Biochemist: The target is a response regulatory domain-containing protein from Bacteroidota: MSIVQIIRVALIDDHDLLRGELCKCLESFGFQTIFEAENGKVALAKMEKCDTMPDVCILDVNMPVMNGIETAKFIKEKYPMIKILGFSINDDESDVLRMLQSGIDGYILKGADPDELKAALHVLYNGGRYFSPGVKEMAEQYFRDVH

The starting antibody Fv, numbered sequentially along each chain, is: VH: EVQLVQSGAEVKKPGASVKVSCKASGYTFTSRHMYWVRQAPGQGLEWIGEIKTYNGKANFNEKFKSRATLTVDTSTSTAYLELSSLRSEDTAVYYCARGVALSYWGQGTLVTVSS VL: DIQMTQSPSSLSASVGDRVTITCKASQNISFFLAWFQQKPGKAPKGLIYSADELASGVPSRFSGSGSGTDFTLTISSLQPEDFATYYCQQYFVSPWTFGQGTKVEIK

Structural biologist: All structures and binding effects here are model predictions, so experiments might show something different.

Biochemist: Suppose we introduce heavy Y54→F in CDR-H2, where the tyrosine rests against target loop residues P80 and M81. What happens to binding?

Structural biologist: Predicted binding increases, so this becomes the best design so far. Phenylalanine keeps the same contacts, and this nonpolar patch probably has little use for a hydroxyl.

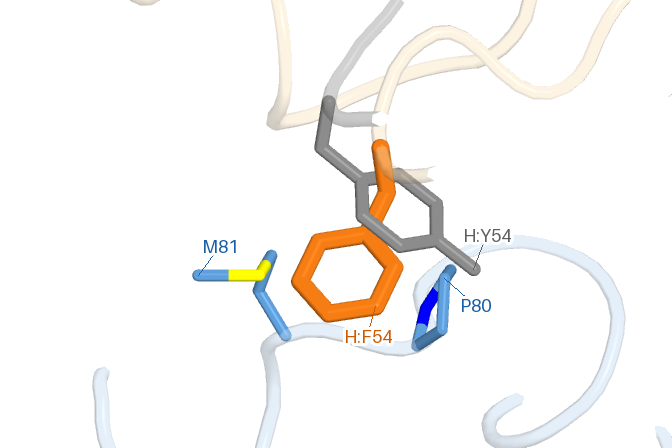
Heavy Y54→F beside target P80 and M81, with the old side chain gray, the new one orange and target residues blue. Only one of the repeated predictions is pictured each time, with dashes for its possible hydrogen bonds; only those that persist from model to model count as bonds in the text.

Biochemist: Rank heavy F54→L plus light F31→L against that design. Heavy F54 covers target P80 and M81, while light F31, in CDR-L1, meets target K41, V65 and M66.

Structural biologist: The existing design is predicted to bind far more strongly, and the candidate cannot be placed reliably. Leucine may cover too little surface, though either replacement could be responsible.

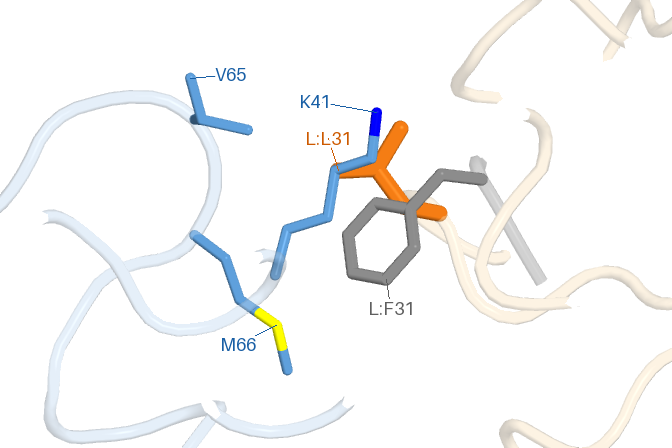
Light F31→L near target K41, V65 and M66.

Biochemist: How does heavy F54→W with heavy G99→Y stack up? The first sits on that same target loop, and the CDR-H3 glycine grazes target E48.

Structural biologist: Far behind in the predictions, with no dependable binding arrangement. Both add bulk, so crowding at either site is plausible.

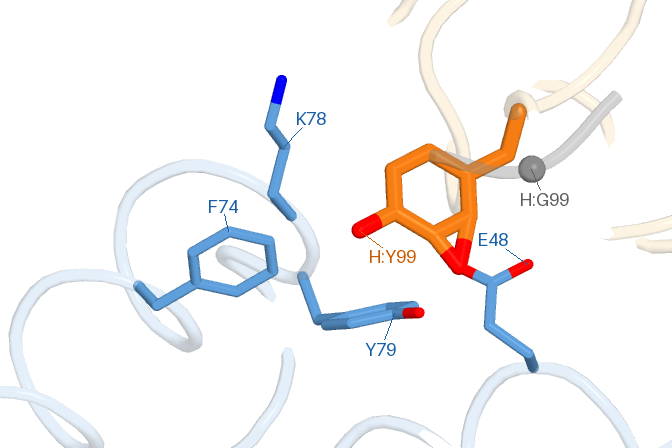
Heavy G99→Y near target E48, F74, K78 and Y79.

Biochemist: Would binding be better or worse after heavy E50→D and heavy S103→R? Heavy E50 forms a salt bridge with target K78, close to target E77. Heavy S103 hydrogen-bonds to target E48 through backbone and side chain.

Structural biologist: Much worse, the model suggests, and the complex is uncertain. Aspartate may fall short of the lysine, or arginine may be too large for the serine's place despite its complementary charge.

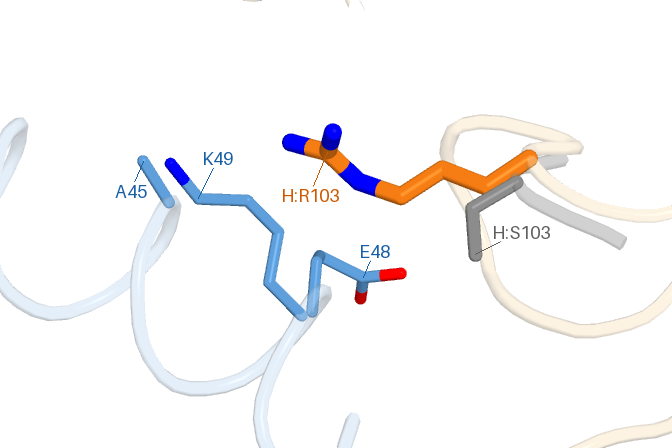
Heavy S103→R near target A45, E48 and K49.

Biochemist: Tell me whether heavy S31→D with light Y49→V gains or loses affinity. The CDR-H1 serine skims target M53, K78 and Y79. The framework tyrosine lies against target E48 and K49.

Structural biologist: It gains predicted affinity, and both replacements carry forward. The aspartate still only skims those residues, while valine meets target A45. Negative charge near target K78 might help, but the contacts offer no clear explanation.

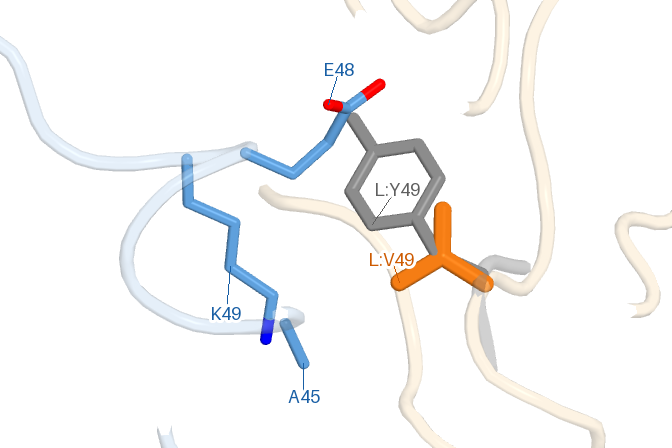
Light Y49→V near target A45, E48 and K49.

Biochemist: Should I worry about heavy H33→N with heavy F54→Y? The histidine leans on target K78, and the phenylalanine on target P80 and M81.

Structural biologist: No, predicted binding is about unchanged, so the best design so far stays. Tyrosine keeps the loop contacts, asparagine only brushes target E77, K78 and P80, and heavy R98 loses its hydrogen bond to the target E48 backbone. The earlier preference for phenylalanine may be modest, or masked here.

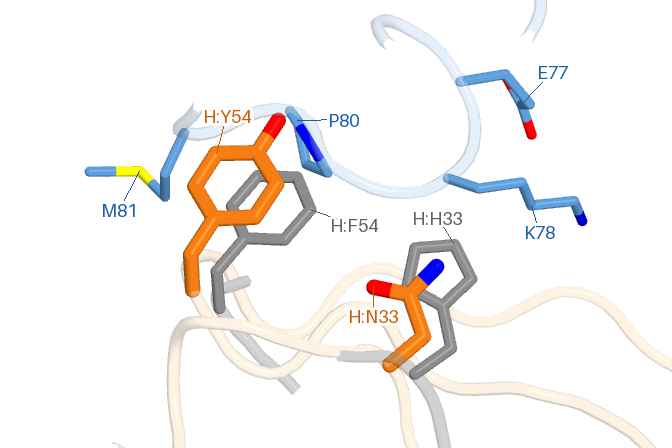
Heavy H33→N and heavy F54→Y near target E77, K78, P80 and M81.

Biochemist: What happens with light F31→E alone, replacing the ring against target K41, V65 and M66?

Structural biologist: Predicted binding falls sharply, and no reliable complex emerges. Glutamate could in principle pair with the lysine, but it probably suits the nonpolar valine and methionine poorly.

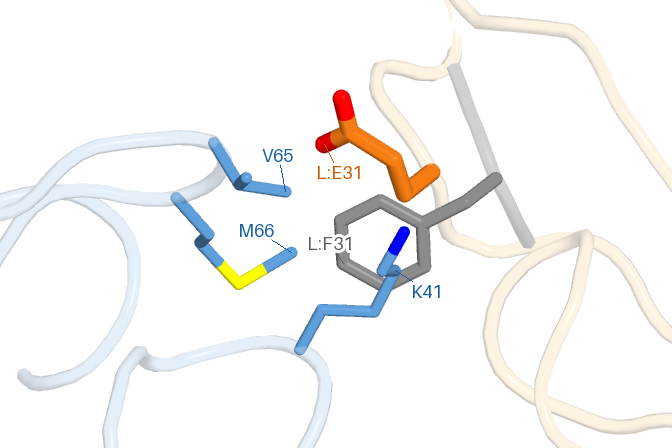
Light F31→E near target K41, V65 and M66.

Biochemist: Rank heavy S103→D plus light S94→T against the best design so far. Heavy S103 hydrogen-bonds to target E48, while light S94, in CDR-L3, has no consistent contact.

Structural biologist: The existing design is far stronger in the model, which cannot place this candidate with confidence. I suspect repulsion between aspartate and target E48, although that replacement is not isolated.

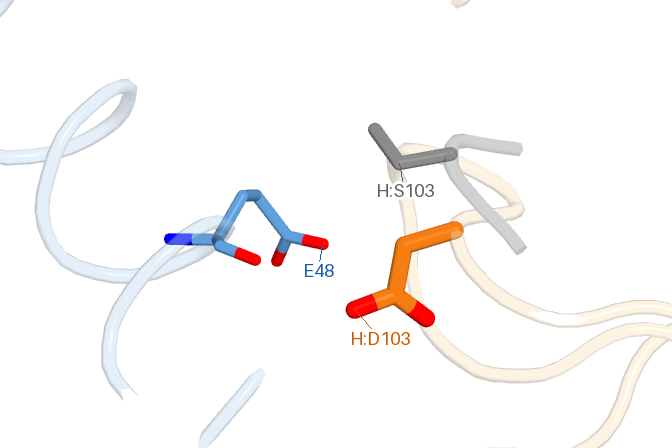
Heavy S103→D beside target E48.

Biochemist: How does heavy R32→K with light E53→P compare? The arginine hydrogen-bonds to the backbone of target M47 and C50 and touches target M53 and Y79. The CDR-L2 glutamate pairs with target K41 and touches target A45.

Structural biologist: It is predicted to be far behind. Lysine keeps those hydrogen bonds and adds the target E48 backbone, but loses target Y79. Proline touches target K41 and A45 without a salt bridge. Despite some new contacts elsewhere, heavy E50 and K52 lose their bridges to target K78 and E77. Lost charge pairing or a proline-distorted loop could explain it.

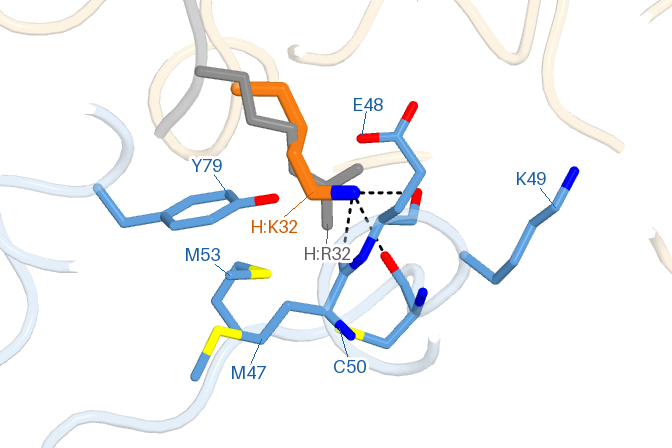
Heavy R32→K near target M47, E48, K49, C50, M53 and Y79.

Biochemist: Better or worse after heavy K52→H and light F92→Y? The CDR-H2 lysine forms a salt bridge with target E77, and the CDR-L3 phenylalanine has no lasting contact.

Structural biologist: Better, by prediction, and both are kept. Histidine only grazes target E77, and tyrosine makes no stable contact. Heavy E50 no longer sits close to target E77, so reduced repulsion may contribute.

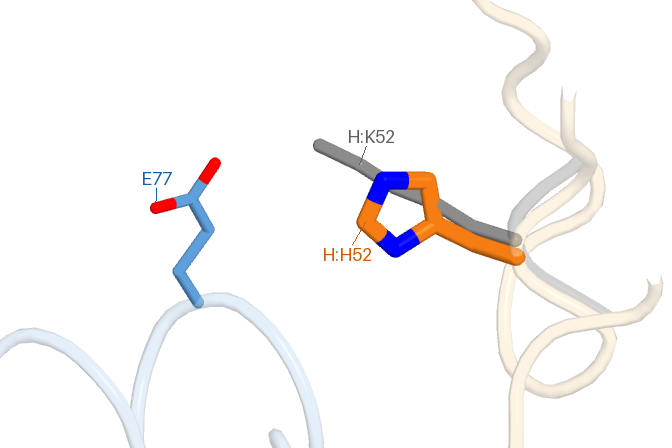
Heavy K52→H beside target E77.

Biochemist: Does light Y91→N gain or lose affinity? This CDR-L3 tyrosine has no consistent target contact.

Structural biologist: It loses predicted affinity and is dropped. Asparagine makes no regular contact either, so contacts don't explain it. The ring may support neighboring binder loops.

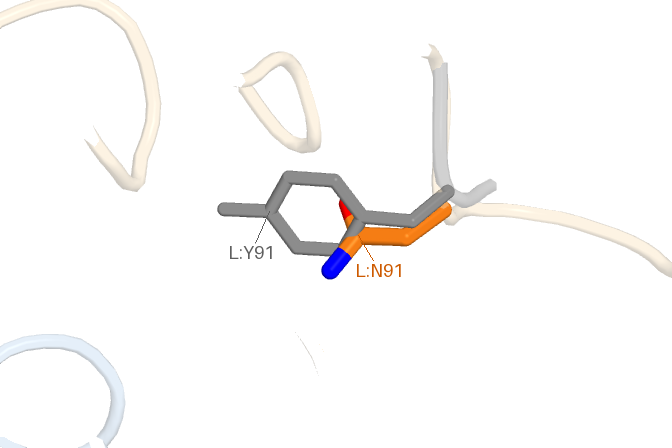
Light Y91→N, with no target residue close enough to be drawn.

Biochemist: Is there cause for concern with heavy T53→P and light S50→M? The CDR-H2 threonine makes no regular contact, and the CDR-L2 serine touches target K41.

Structural biologist: No, binding is predicted to improve, and both carry forward. Methionine spreads across target K41, L44 and A45, while proline stays out of contact. Heavy H33 gains a hydrogen bond to the target K78 backbone, though heavy R98 and L102 lose theirs to target E48. Wider nonpolar coverage or a stiffer CDR-H2 could account for the gain.

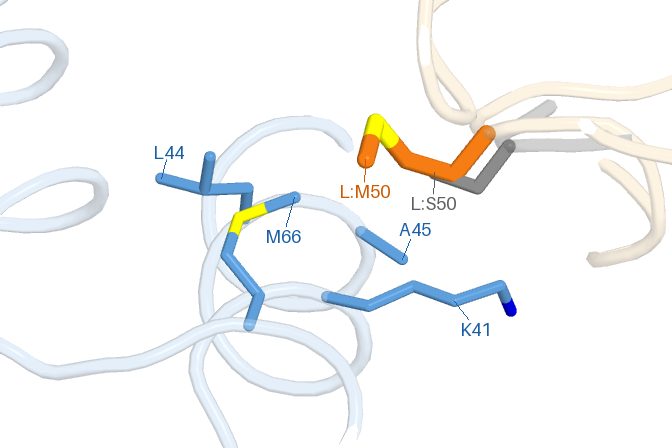
Light S50→M near target K41, L44, A45 and M66.

Biochemist: Suppose we introduce light V49→Y, restoring the starting residue where valine touches target A45. What happens?

Structural biologist: Predicted binding increases, making this the best design so far. Tyrosine lies along target A45, E48 and K49 and hydrogen-bonds to the target A45 backbone. Heavy R32 gains a salt bridge to target E48, while light E53 loses its bridge to target K41. The ring probably covers this helix better, hinting that the earlier gain came from heavy D31, although the surroundings have since changed.

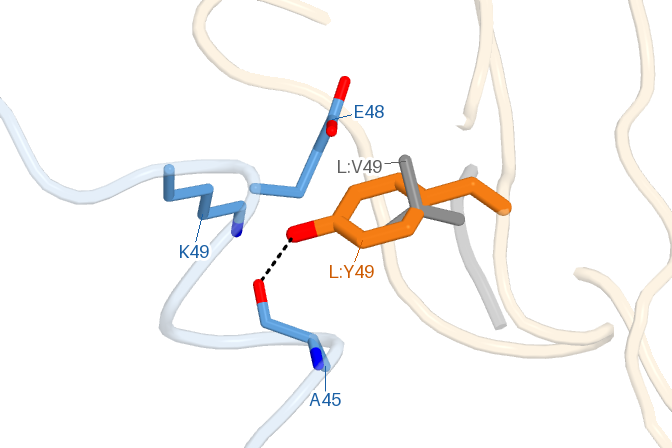
Light V49→Y near target A45, E48 and K49.

Biochemist: Rank heavy S103→T against that design. The serine hydrogen-bonds to target E48.

Structural biologist: They look equivalent in the model, so serine stays. Threonine keeps the bond, suggesting that either small hydroxyl side chain serves.

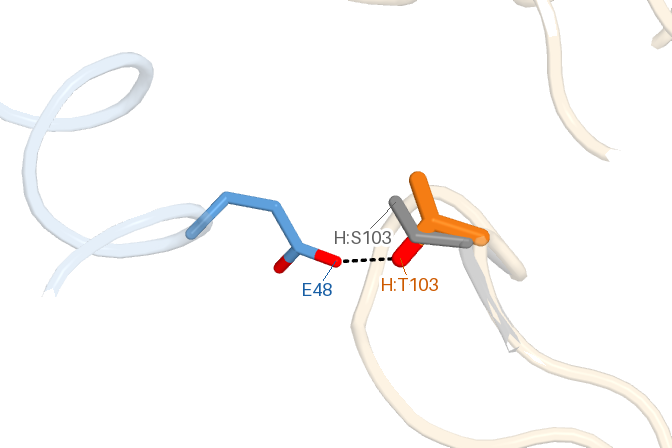
Heavy S103→T beside target E48.

Biochemist: How does light E53→F stack up? The glutamate now touches target A45 and pairs with target K49.

Structural biologist: Roughly level in predicted binding, and it is not adopted. Phenylalanine rests on target K41, V42 and A45, perhaps offsetting the loss of that salt bridge and of the one between heavy R32 and target E48.

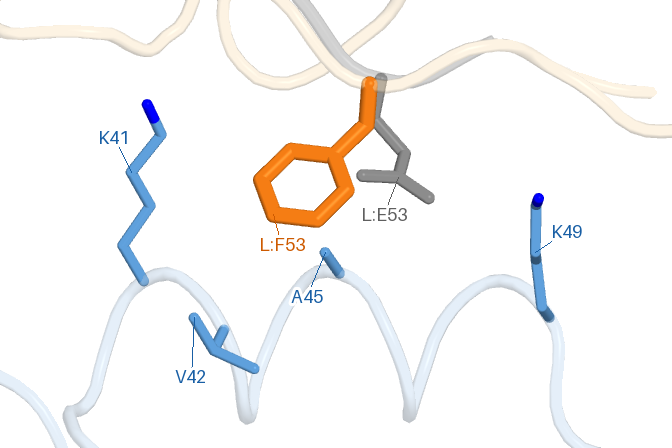
Light E53→F near target K41, V42, A45 and K49.

Biochemist: Better or worse after light M50→S? Methionine covers target L44 and A45, and its backbone hydrogen-bonds to target K41.

Structural biologist: Neither, predicted binding is similar, and methionine stays. Serine only brushes target K41 and A45, and heavy R32 loses its salt bridge to target E48. Methionine thus seems dispensable here, so heavy P53 may have driven their joint gain, or light Y49 may now compensate.

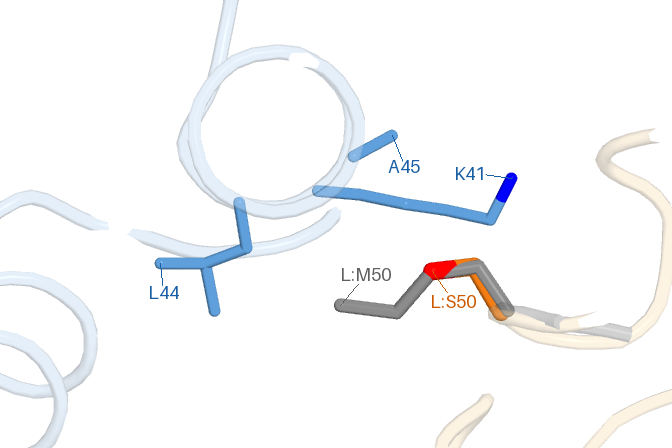
Light M50→S near target K41, L44 and A45.

Biochemist: Does heavy G99→R gain or lose affinity? The glycine just grazes target E48.

Structural biologist: It loses predicted affinity and is dropped. Arginine also just grazes target E48. Some contacts appear elsewhere, but heavy R32 and E50 lose their salt bridges to target E48 and K78. A large side chain here probably shifts the surrounding loops.

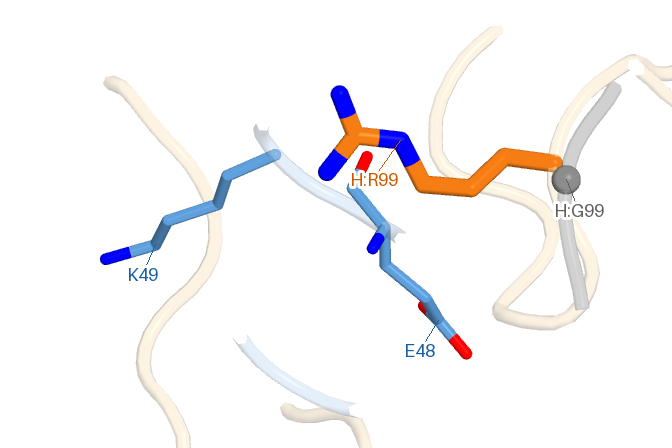
Heavy G99→R near target E48 and K49.

Biochemist: Which design is best overall?

Structural biologist: The candidate that restores light Y49. It carries heavy S31→D, K52→H, T53→P and Y54→F, with light S50→M and F92→Y. It has a confidently modelled interface and is predicted to bind far better than the start: VH: EVQLVQSGAEVKKPGASVKVSCKASGYTFTDRHMYWVRQAPGQGLEWIGEIHPFNGKANFNEKFKSRATLTVDTSTSTAYLELSSLRSEDTAVYYCARGVALSYWGQGTLVTVSS VL: DIQMTQSPSSLSASVGDRVTITCKASQNISFFLAWFQQKPGKAPKGLIYMADELASGVPSRFSGSGSGTDFTLTISSLQPEDFATYYCQQYYVSPWTFGQGTKVEIK

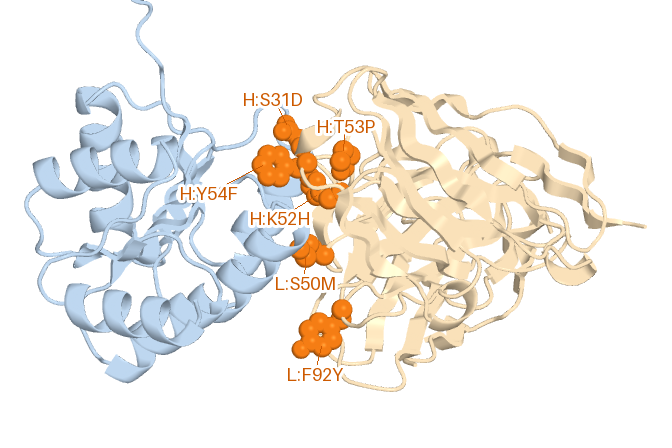
The whole final complex, with the target pale blue, the binder pale orange and side chains that differ from the start as orange spheres.

Biochemist: What does this target want from a binder?

Structural biologist: The predictions favor aromatic rings at light 31 over target V65 and M66, at light 49 along the helix bearing target A45, and at heavy 54, preferably phenylalanine, over target P80 and M81. Light F32 and heavy V100 also cover target F74, though neither is varied.

Around target E48, they favor a small hydroxyl side chain at heavy 103 and glycine at heavy 99, with heavy R32 bonding to the nearby target backbone. Heavy E50 and light D52 supply negative charge for target K78 and K41. Light 50 tolerates serine or methionine, and light 53 glutamate or phenylalanine.

They disfavor glutamate at light 31, bulk at heavy 99 and asparagine in place of light Y91. Charge at heavy 103, leucine or tryptophan at heavy 54, and proline at light 53 also look risky, although those appear only in paired replacements.